# Fitting a nanobody to a nuclear transport factor 2-like protein

A surface that mixes oily side chains with polar amides poses a chemical problem. Covering nonpolar groups is generally favorable, but covering an amide strips away water whose hydrogen bonds need replacing. The target here, a nuclear transport factor 2-like protein from Comatulida, presents such a surface across helices, strands and loops.

Target sequence, possibly one domain of the protein: MTAANPDPSQLLAQQFTGYFYEKFQSNREQLAPLFEETSTMTFEGACFKGREQIMAKLMSLPMNMQRILSTADCQALDNTFFIVFIVGQVKSDDDHPHGFAETFLLKNVNGQISIMNSFFRLILHNV

Starting nanobody: QVQLVESGGGLVQPGRSLRLSCAASGYTISNALVAWYRQAPGKQRELVASILLGGYTTYADSVKGRFTISRDNGKNTVYLQMNSLKPEDTAVYYCNVPLNDYWGQGTQVTVSS

All structures and effects on binding described here are computed predictions, with no laboratory measurement behind them. Residues are numbered sequentially along each chain, not by an antibody scheme, and CDR1 to CDR3 are the nanobody's binding loops. Each design changes the running best, initially the starting nanobody, and is compared with it.

## CDR1 and CDR2 along the target helix

Problem: Design 1 combines L33F, S50A and T58S. Binder Leu33 rests against target Leu11, Leu12 and Gln15, while binder Ser50 hydrogen-bonds to that glutamine and Thr58 touches it. Does predicted affinity go up or down?

Solution: Down, sharply. No reliable binding arrangement emerges. Losing the serine hydroxyl or crowding the helix with phenylalanine could be responsible, but the changes cannot be separated.

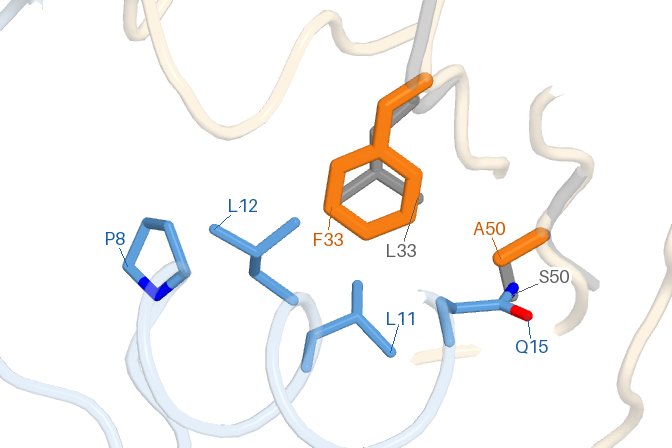
L33F and S50A near target Leu11, Leu12 and Gln15, with old side chains gray, new ones orange and target residues blue. Here and below, any dashes link polar atoms that lie close in one sampled model; a bond that most other predictions lack is treated as absent in the text.

Problem: Design 2 makes L53W in CDR2, where the leucine touches target Tyr19 and Leu34. In modelled binding, is this an improvement or a regression?

Solution: A regression. The tryptophan keeps target Leu34 and reaches Ile113 but leaves Tyr19. Binder Leu52 shifts from target Phe16 to Tyr19, and binder Leu99 loses target Pro8. With these neighbors, the larger ring appears to disturb the fit.

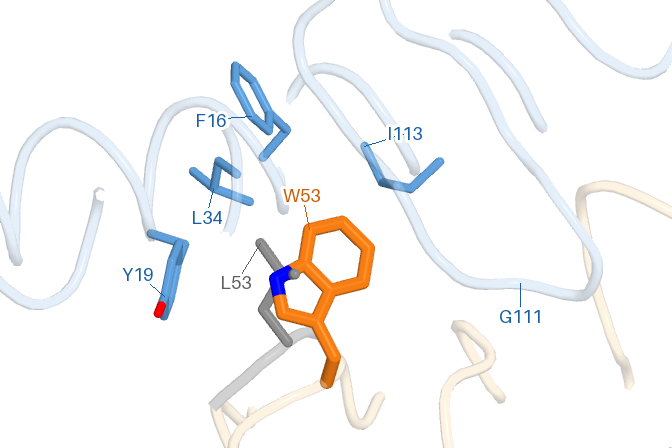
L53W among target Phe16, Tyr19, Leu34 and Ile113.

Problem: Design 3 carries L33I, S50A and Y56F. Binder Leu33 covers target Leu11, Leu12 and Gln15. Binder Ser50 and the backbone of Tyr56 hydrogen-bond to that glutamine, and the tyrosine lies along target Gln15, Gly18, Tyr19 and Glu22. Would swapping the running best for this design improve predicted binding?

Solution: No, it is a large setback, and the complex cannot be modelled with confidence. Sharing S50A with design 1 casts suspicion on the missing hydroxyl, though neither design isolates it.

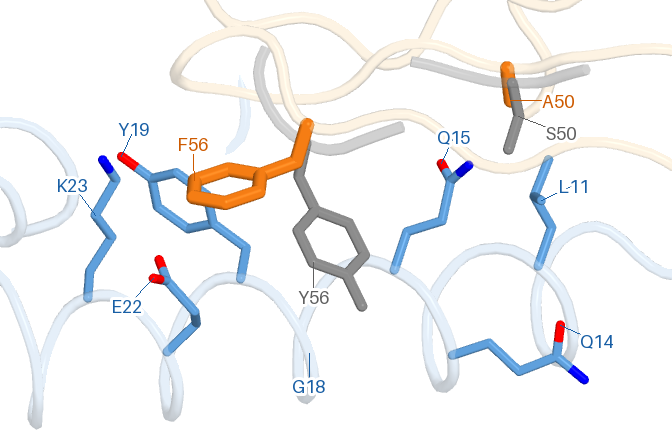
Y56F and S50A beside target Gln15, Gly18, Tyr19 and Glu22.

Problem: Design 4 makes T28H in CDR1, where the threonine's backbone hydrogen-bonds to target Gln112. What is the computed effect on binding?

Solution: Neutral. Histidine only grazes target Asn110, Gly111 and Gln112, and binder Tyr56 loses target Glu22. The original hydrogen bond seems to contribute little. The starting nanobody remains the running best.

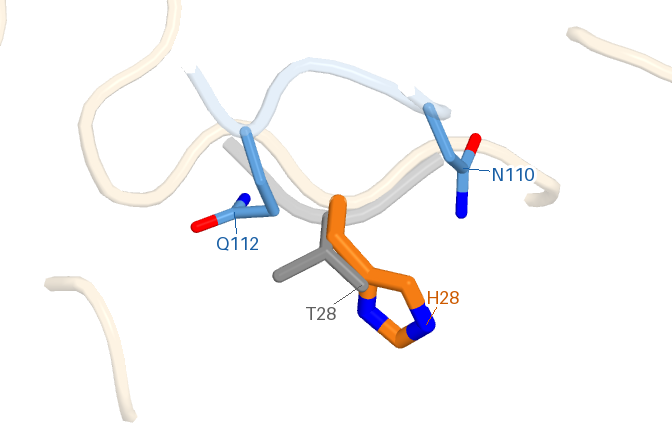
T28H near target Asn110 and Gln112.

Problem: Design 5 makes T58I in CDR2, replacing a threonine that leans on target Gln15. Is that bad news for predicted binding?

Solution: No, good news: predicted binding rises. Isoleucine keeps target Gln15 and adds Gln14. It is branched like threonine but larger and nonpolar, so it probably covers more of the glutamines' carbon stems. T58I is carried forward.

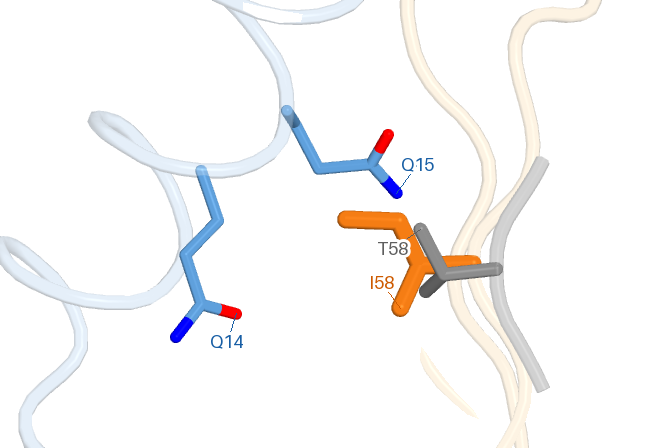
T58I beside target Gln14 and Gln15.

Problem: Design 6 makes L53W with binder Ile58 now in place. The leucine still touches target Tyr19 and Leu34. Is this predicted to be the better binder?

Solution: No, predicted worse. Tryptophan again meets target Leu34 and Ile113, leaving Tyr19 to binder Leu52. Binder Asn31 gains target Gln112, but binder Tyr27 and Ala32 lose contacts with target Gly111, including the alanine's backbone hydrogen bond. The ring again seems poorly seated in this version of the loop.

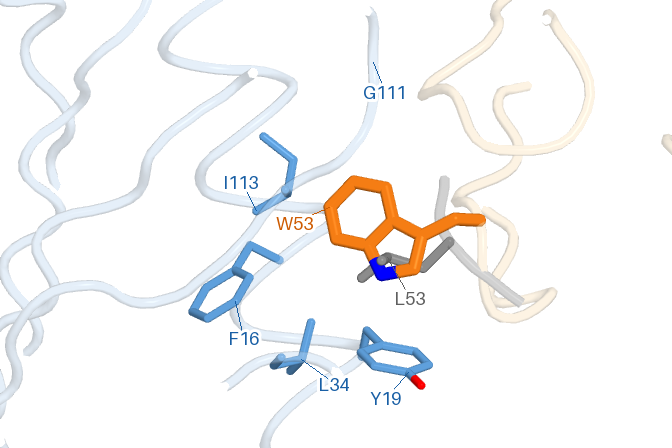
L53W with target Tyr19, Leu34, Gly111 and Ile113.

## The nonpolar patches facing CDR2 and CDR3

Problem: Design 7 makes L99K in CDR3. The leucine nestles among target Pro8, Leu12, Phe82 and Asn108. Does the change push expected affinity up or down?

Solution: Far down, with no dependable placement of the binder. A likely reason is the cost of pulling lysine's charge out of water and into a mostly nonpolar patch.

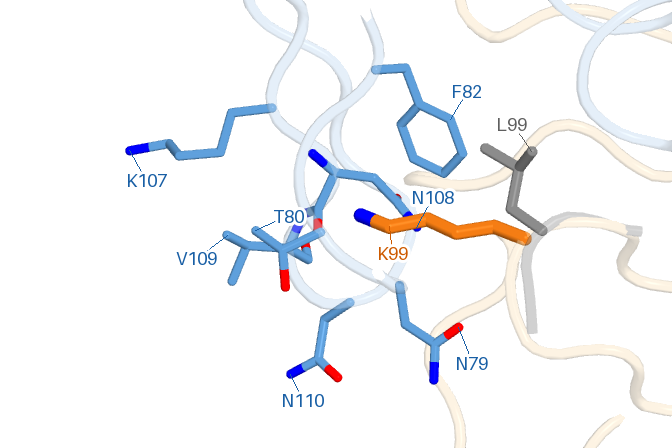
L99K, overlaid on the earlier design's pose, near target Asn79, Phe82 and Asn108.

Problem: Design 8 joins Y27R, L33S and L53Y. Binder Tyr27 touches target Asn110 and Gly111, hydrogen-bonding to the glycine's backbone. Binder Leu33 covers target Leu11, Leu12 and Gln15, and binder Leu53 meets target Tyr19 and Leu34. Is an improvement or a regression predicted?

Solution: A large regression. The modelled arrangement is too uncertain to supply contacts. Serine may leave the target leucines uncovered, but any of the changes could contribute.

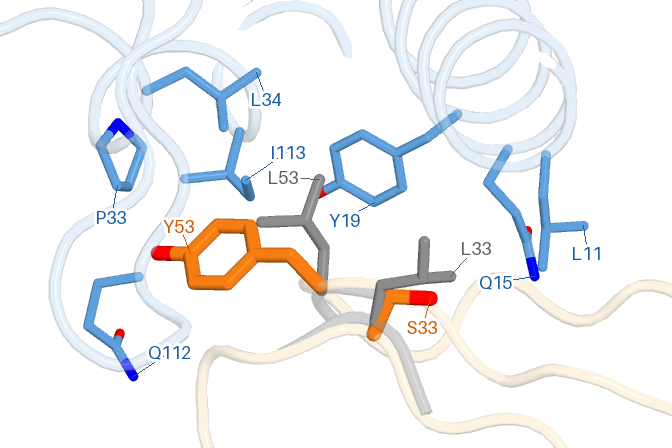
L53Y and L33S, superimposed on the earlier design's pose, with target Leu11, Gln15, Tyr19 and Leu34.

Problem: Design 9 brings together L52N, L53W and N100E. Binder Leu52 touches target Gln15 and Phe16, binder Leu53 meets target Tyr19 and Leu34, and binder Asn100 just brushes target Asn108. Would adopting this design improve modelled binding?

Solution: Yes, an improvement, and all three changes are carried forward. Binder Asn52 hydrogen-bonds to both the backbone and side chain of target Gln15. The tryptophan now lies against target Leu12, Phe16, Tyr19 and Ile113, and the glutamate hydrogen-bonds to target Asn108. Binder Trp103 gains target Pro6, while CDR1 gives up its hydrogen bonds to target Gly111.

Because L53W alone fares worse, a plausible reading is that the neighboring asparagine lets the ring settle among the target's aromatic residues. No single change can claim the gain, however.

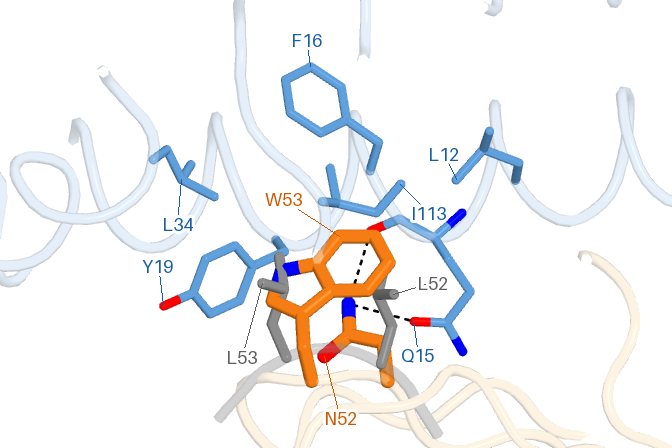
L53W and L52N among target Leu12, Gln15, Phe16, Tyr19 and Ile113.

## Around target Gln15

Problem: Design 10 combines S50Y, Y56V and L99H. Binder Ser50 touches target Leu11 and hydrogen-bonds to Gln15. Binder Tyr56 bonds to that glutamine through its backbone and covers target Gly18, Tyr19 and Glu22. Binder Leu99 sits among target Leu12, Phe82, Asn108 and Ile113. Are these changes bad news?

Solution: Yes, predicted binding suffers greatly, and no trustworthy complex emerges. Crowding at binder position 50, reduced coverage at 56 and added polarity at 99 are all possible causes.

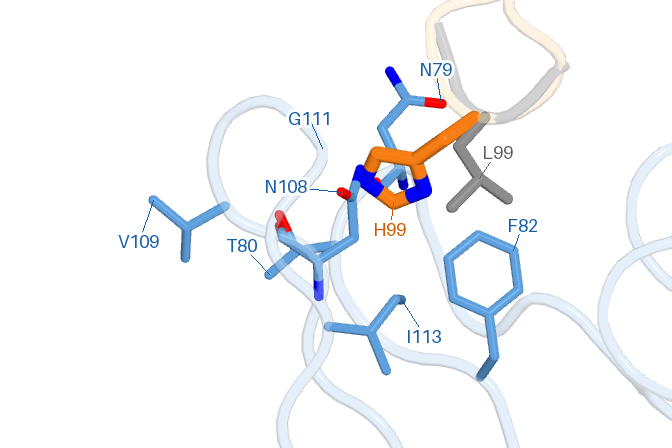
L99H, placed on the earlier design's pose, near target Phe82, Asn108 and Ile113.

Problem: Design 11 makes S50Y alone. The serine adjoins target Leu11 and hydrogen-bonds to Gln15 through both its backbone and its hydroxyl. Is the tyrosine version predicted to bind better?

Solution: No, far worse, and the binder finds no convincing position. Tyrosine also has a hydroxyl, but holds it at the end of a bulky ring, probably too far out to serve in this tight space.

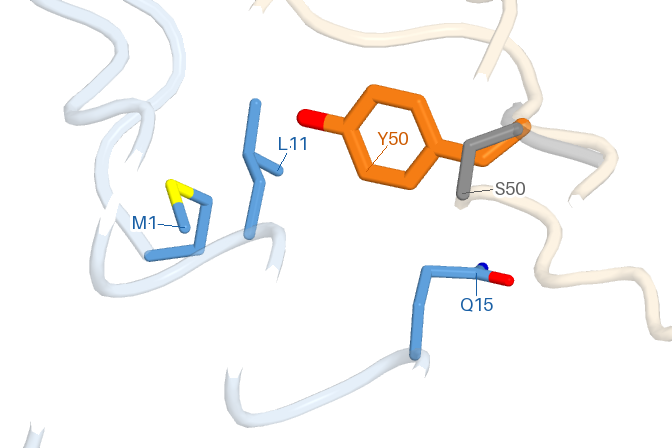
S50Y with target Met1, Leu11 and Gln15.

Problem: Design 12 makes N52H, replacing the asparagine that hydrogen-bonds to the backbone and side chain of target Gln15. Which way does computed affinity move?

Solution: Down, by a wide margin. Histidine touches target Gln15 and Tyr19 without those bonds, and binder Trp53 loses target Leu12 and Phe16. This supports the idea that asparagine both satisfies the glutamine and helps position the tryptophan.

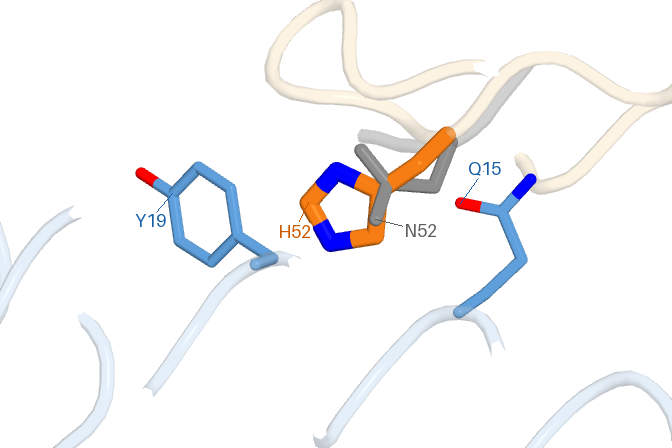
N52H beside target Gln15 and Tyr19.

## The flanks of the helix contact

Problem: Design 13 carries S30D, L33I and T57D. Binder Ser30 has no consistent partner, binder Leu33 touches target Leu11 and Gln15, and binder Thr57 skims that glutamine. Does predicted binding improve or regress?

Solution: Neither; it is on par, and the running best stays. Both aspartates remain peripheral, which may explain their tolerance, and isoleucine supplies a nonpolar surface against target Leu12 and Gln15. Binder Asn31 gains a hydrogen bond to target Gln112, and binder Glu100 reaches target Gly111. These gains may offset the losses: binder Trp53 leaves target Leu12 and Phe16, and binder Tyr56 drops its backbone bond to target Gln15.

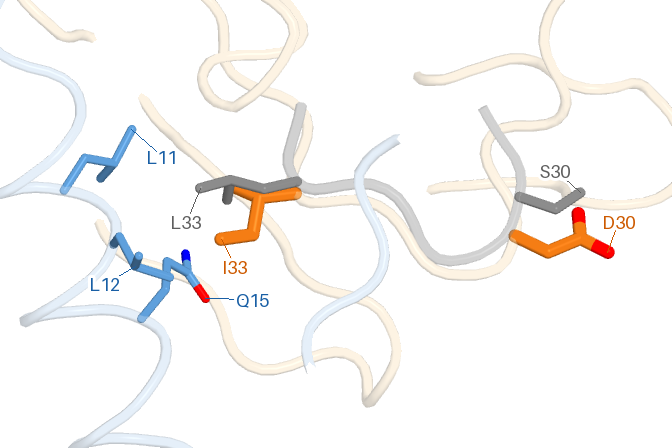
L33I and S30D, shown with target Leu11, Leu12 and Gln15.

Problem: Design 14 joins Y27L, I58S and D101E. Binder Tyr27 touches target Asn110, binder Ile58 covers target Gln14 and Gln15, and binder Asp101 scarcely reaches target Asn5. Would trading the running best for this design help expected binding?

Solution: No, a major setback. Neither the leucine nor the glutamate holds a lasting contact. The new serine hydrogen-bonds to target Gln15, but the backbones of binder Ser50 and Tyr56 stop doing so. Losing isoleucine's coverage is a plausible contributor, given design 5, although it is not isolated here.

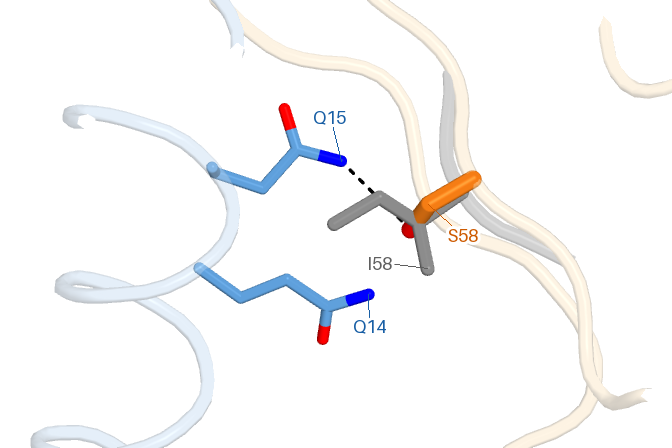
I58S next to target Gln14 and Gln15.

Problem: Design 15 makes A35I, where the alanine lightly touches target Leu11. What is the predicted effect on binding?

Solution: Negative. Isoleucine makes fuller contact with target Leu11, but binder Ser50 loses that residue, and the backbone bonds from binder Ser50 and Tyr56 to target Gln15 disappear. The added bulk may wedge the helix away from CDR2.

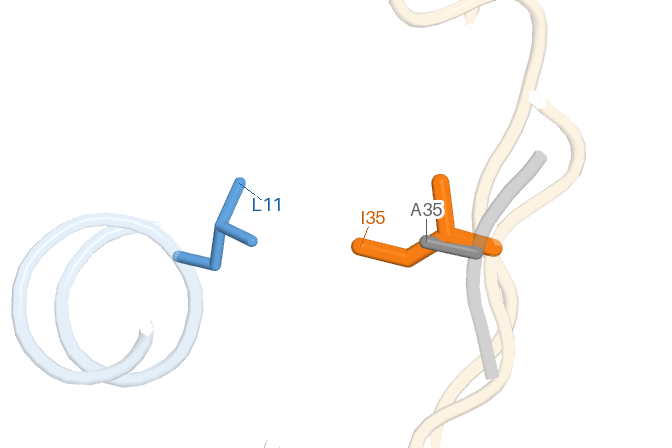
A35I beside target Leu11.

## CDR3 at the strands and CDR2 at the helix

Problem: Design 16 combines T57N, I58L and L99Q. Binder Thr57 grazes target Gln15, binder Ile58 rests on target Gln14 and Gln15, and binder Leu99 contacts target Leu12, Phe82, Asn108 and Ile113. Is this bad news for binding?

Solution: Yes, modelled binding falls steeply. Binder positions 57 and 58 keep their contacts, and binder Leu33 gains target Leu12. The new glutamine hydrogen-bonds to target Asn108 and retains Leu12 and Ile113, but loses Phe82. An amide in that oily patch is the likeliest cause, though the other changes may contribute.

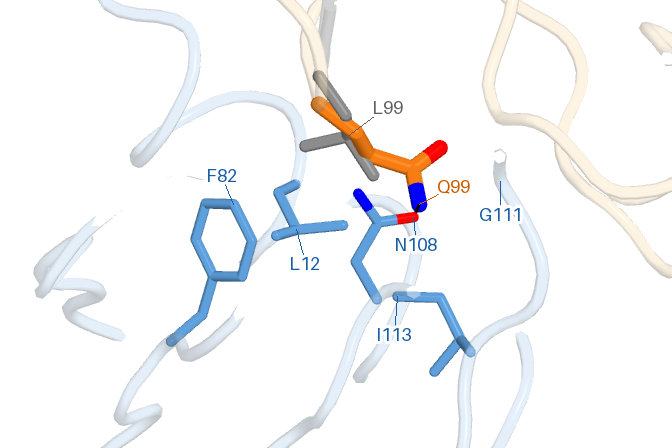
L99Q among target Leu12, Phe82, Asn108 and Ile113.

Problem: Design 17 makes L99N alone, replacing the leucine that meets target Leu12, Phe82, Asn108 and Ile113. Is it predicted to be the better binder?

Solution: No, predicted much worse. Asparagine keeps only target Phe82 and Asn108. Binder Pro98 also loses target Leu11, and binder Glu100 loses its hydrogen bond to target Asn108. Asparagine roughly resembles leucine in shape, so nonpolar character is probably what matters here.

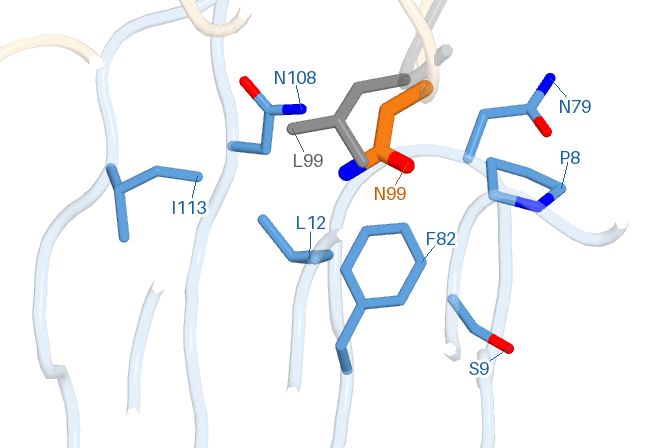
L99N with target Leu12, Phe82, Asn108 and Ile113.

Problem: Design 18 makes S50K, at the serine that touches target Leu11 and hydrogen-bonds to Gln15. Does predicted affinity rise or fall?

Solution: It falls a long way, leaving no credible bound arrangement. Lysine is probably too long for this space, and it brings a charge that is costly to bury.

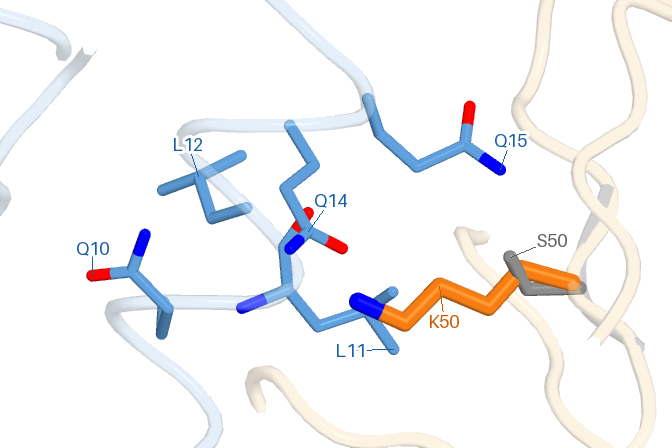
S50K, overlaid on the earlier design's pose, near target Leu11, Gln14 and Gln15.

## The whole interface

The overall best is design 9, which carries L52N, L53W, T58I and N100E. It is predicted to bind far better than the starting nanobody, and its interface is modelled with confidence.

Final sequence: QVQLVESGGGLVQPGRSLRLSCAASGYTISNALVAWYRQAPGKQRELVASINWGGYTIYADSVKGRFTISRDNGKNTVYLQMNSLKPEDTAVYYCNVPLEDYWGQGTQVTVSS

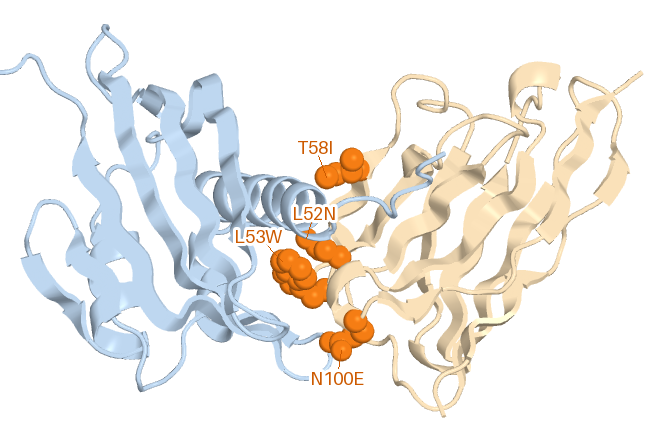
The whole final complex, with the target pale blue, the binder pale orange and side chains that differ from the start as orange spheres.

The predictions favor a binder that surrounds target Gln15 with compact hydrogen-bonding partners: binder Ser50 and Asn52, supported by the backbone of Tyr56. Around this polar center they favor nonpolar coverage, with binder Ile58 over target Gln14 and Gln15, and binder Leu99 against target Leu12, Phe82 and Ile113. An aliphatic side chain at binder position 33 appears to suit the helix. Binder Trp53 reaches target Phe16 and Tyr19, but is favored only in the company of binder Asn52 and Glu100.

Binder positions 28, 30 and 57 look more forgiving. The predictions argue against large side chains at binder position 50, histidine at 52, isoleucine's bulk at 35, and polar or charged residues at 99. They give little reward for a new contact that comes at the expense of the hydrogen bonds around target Gln15.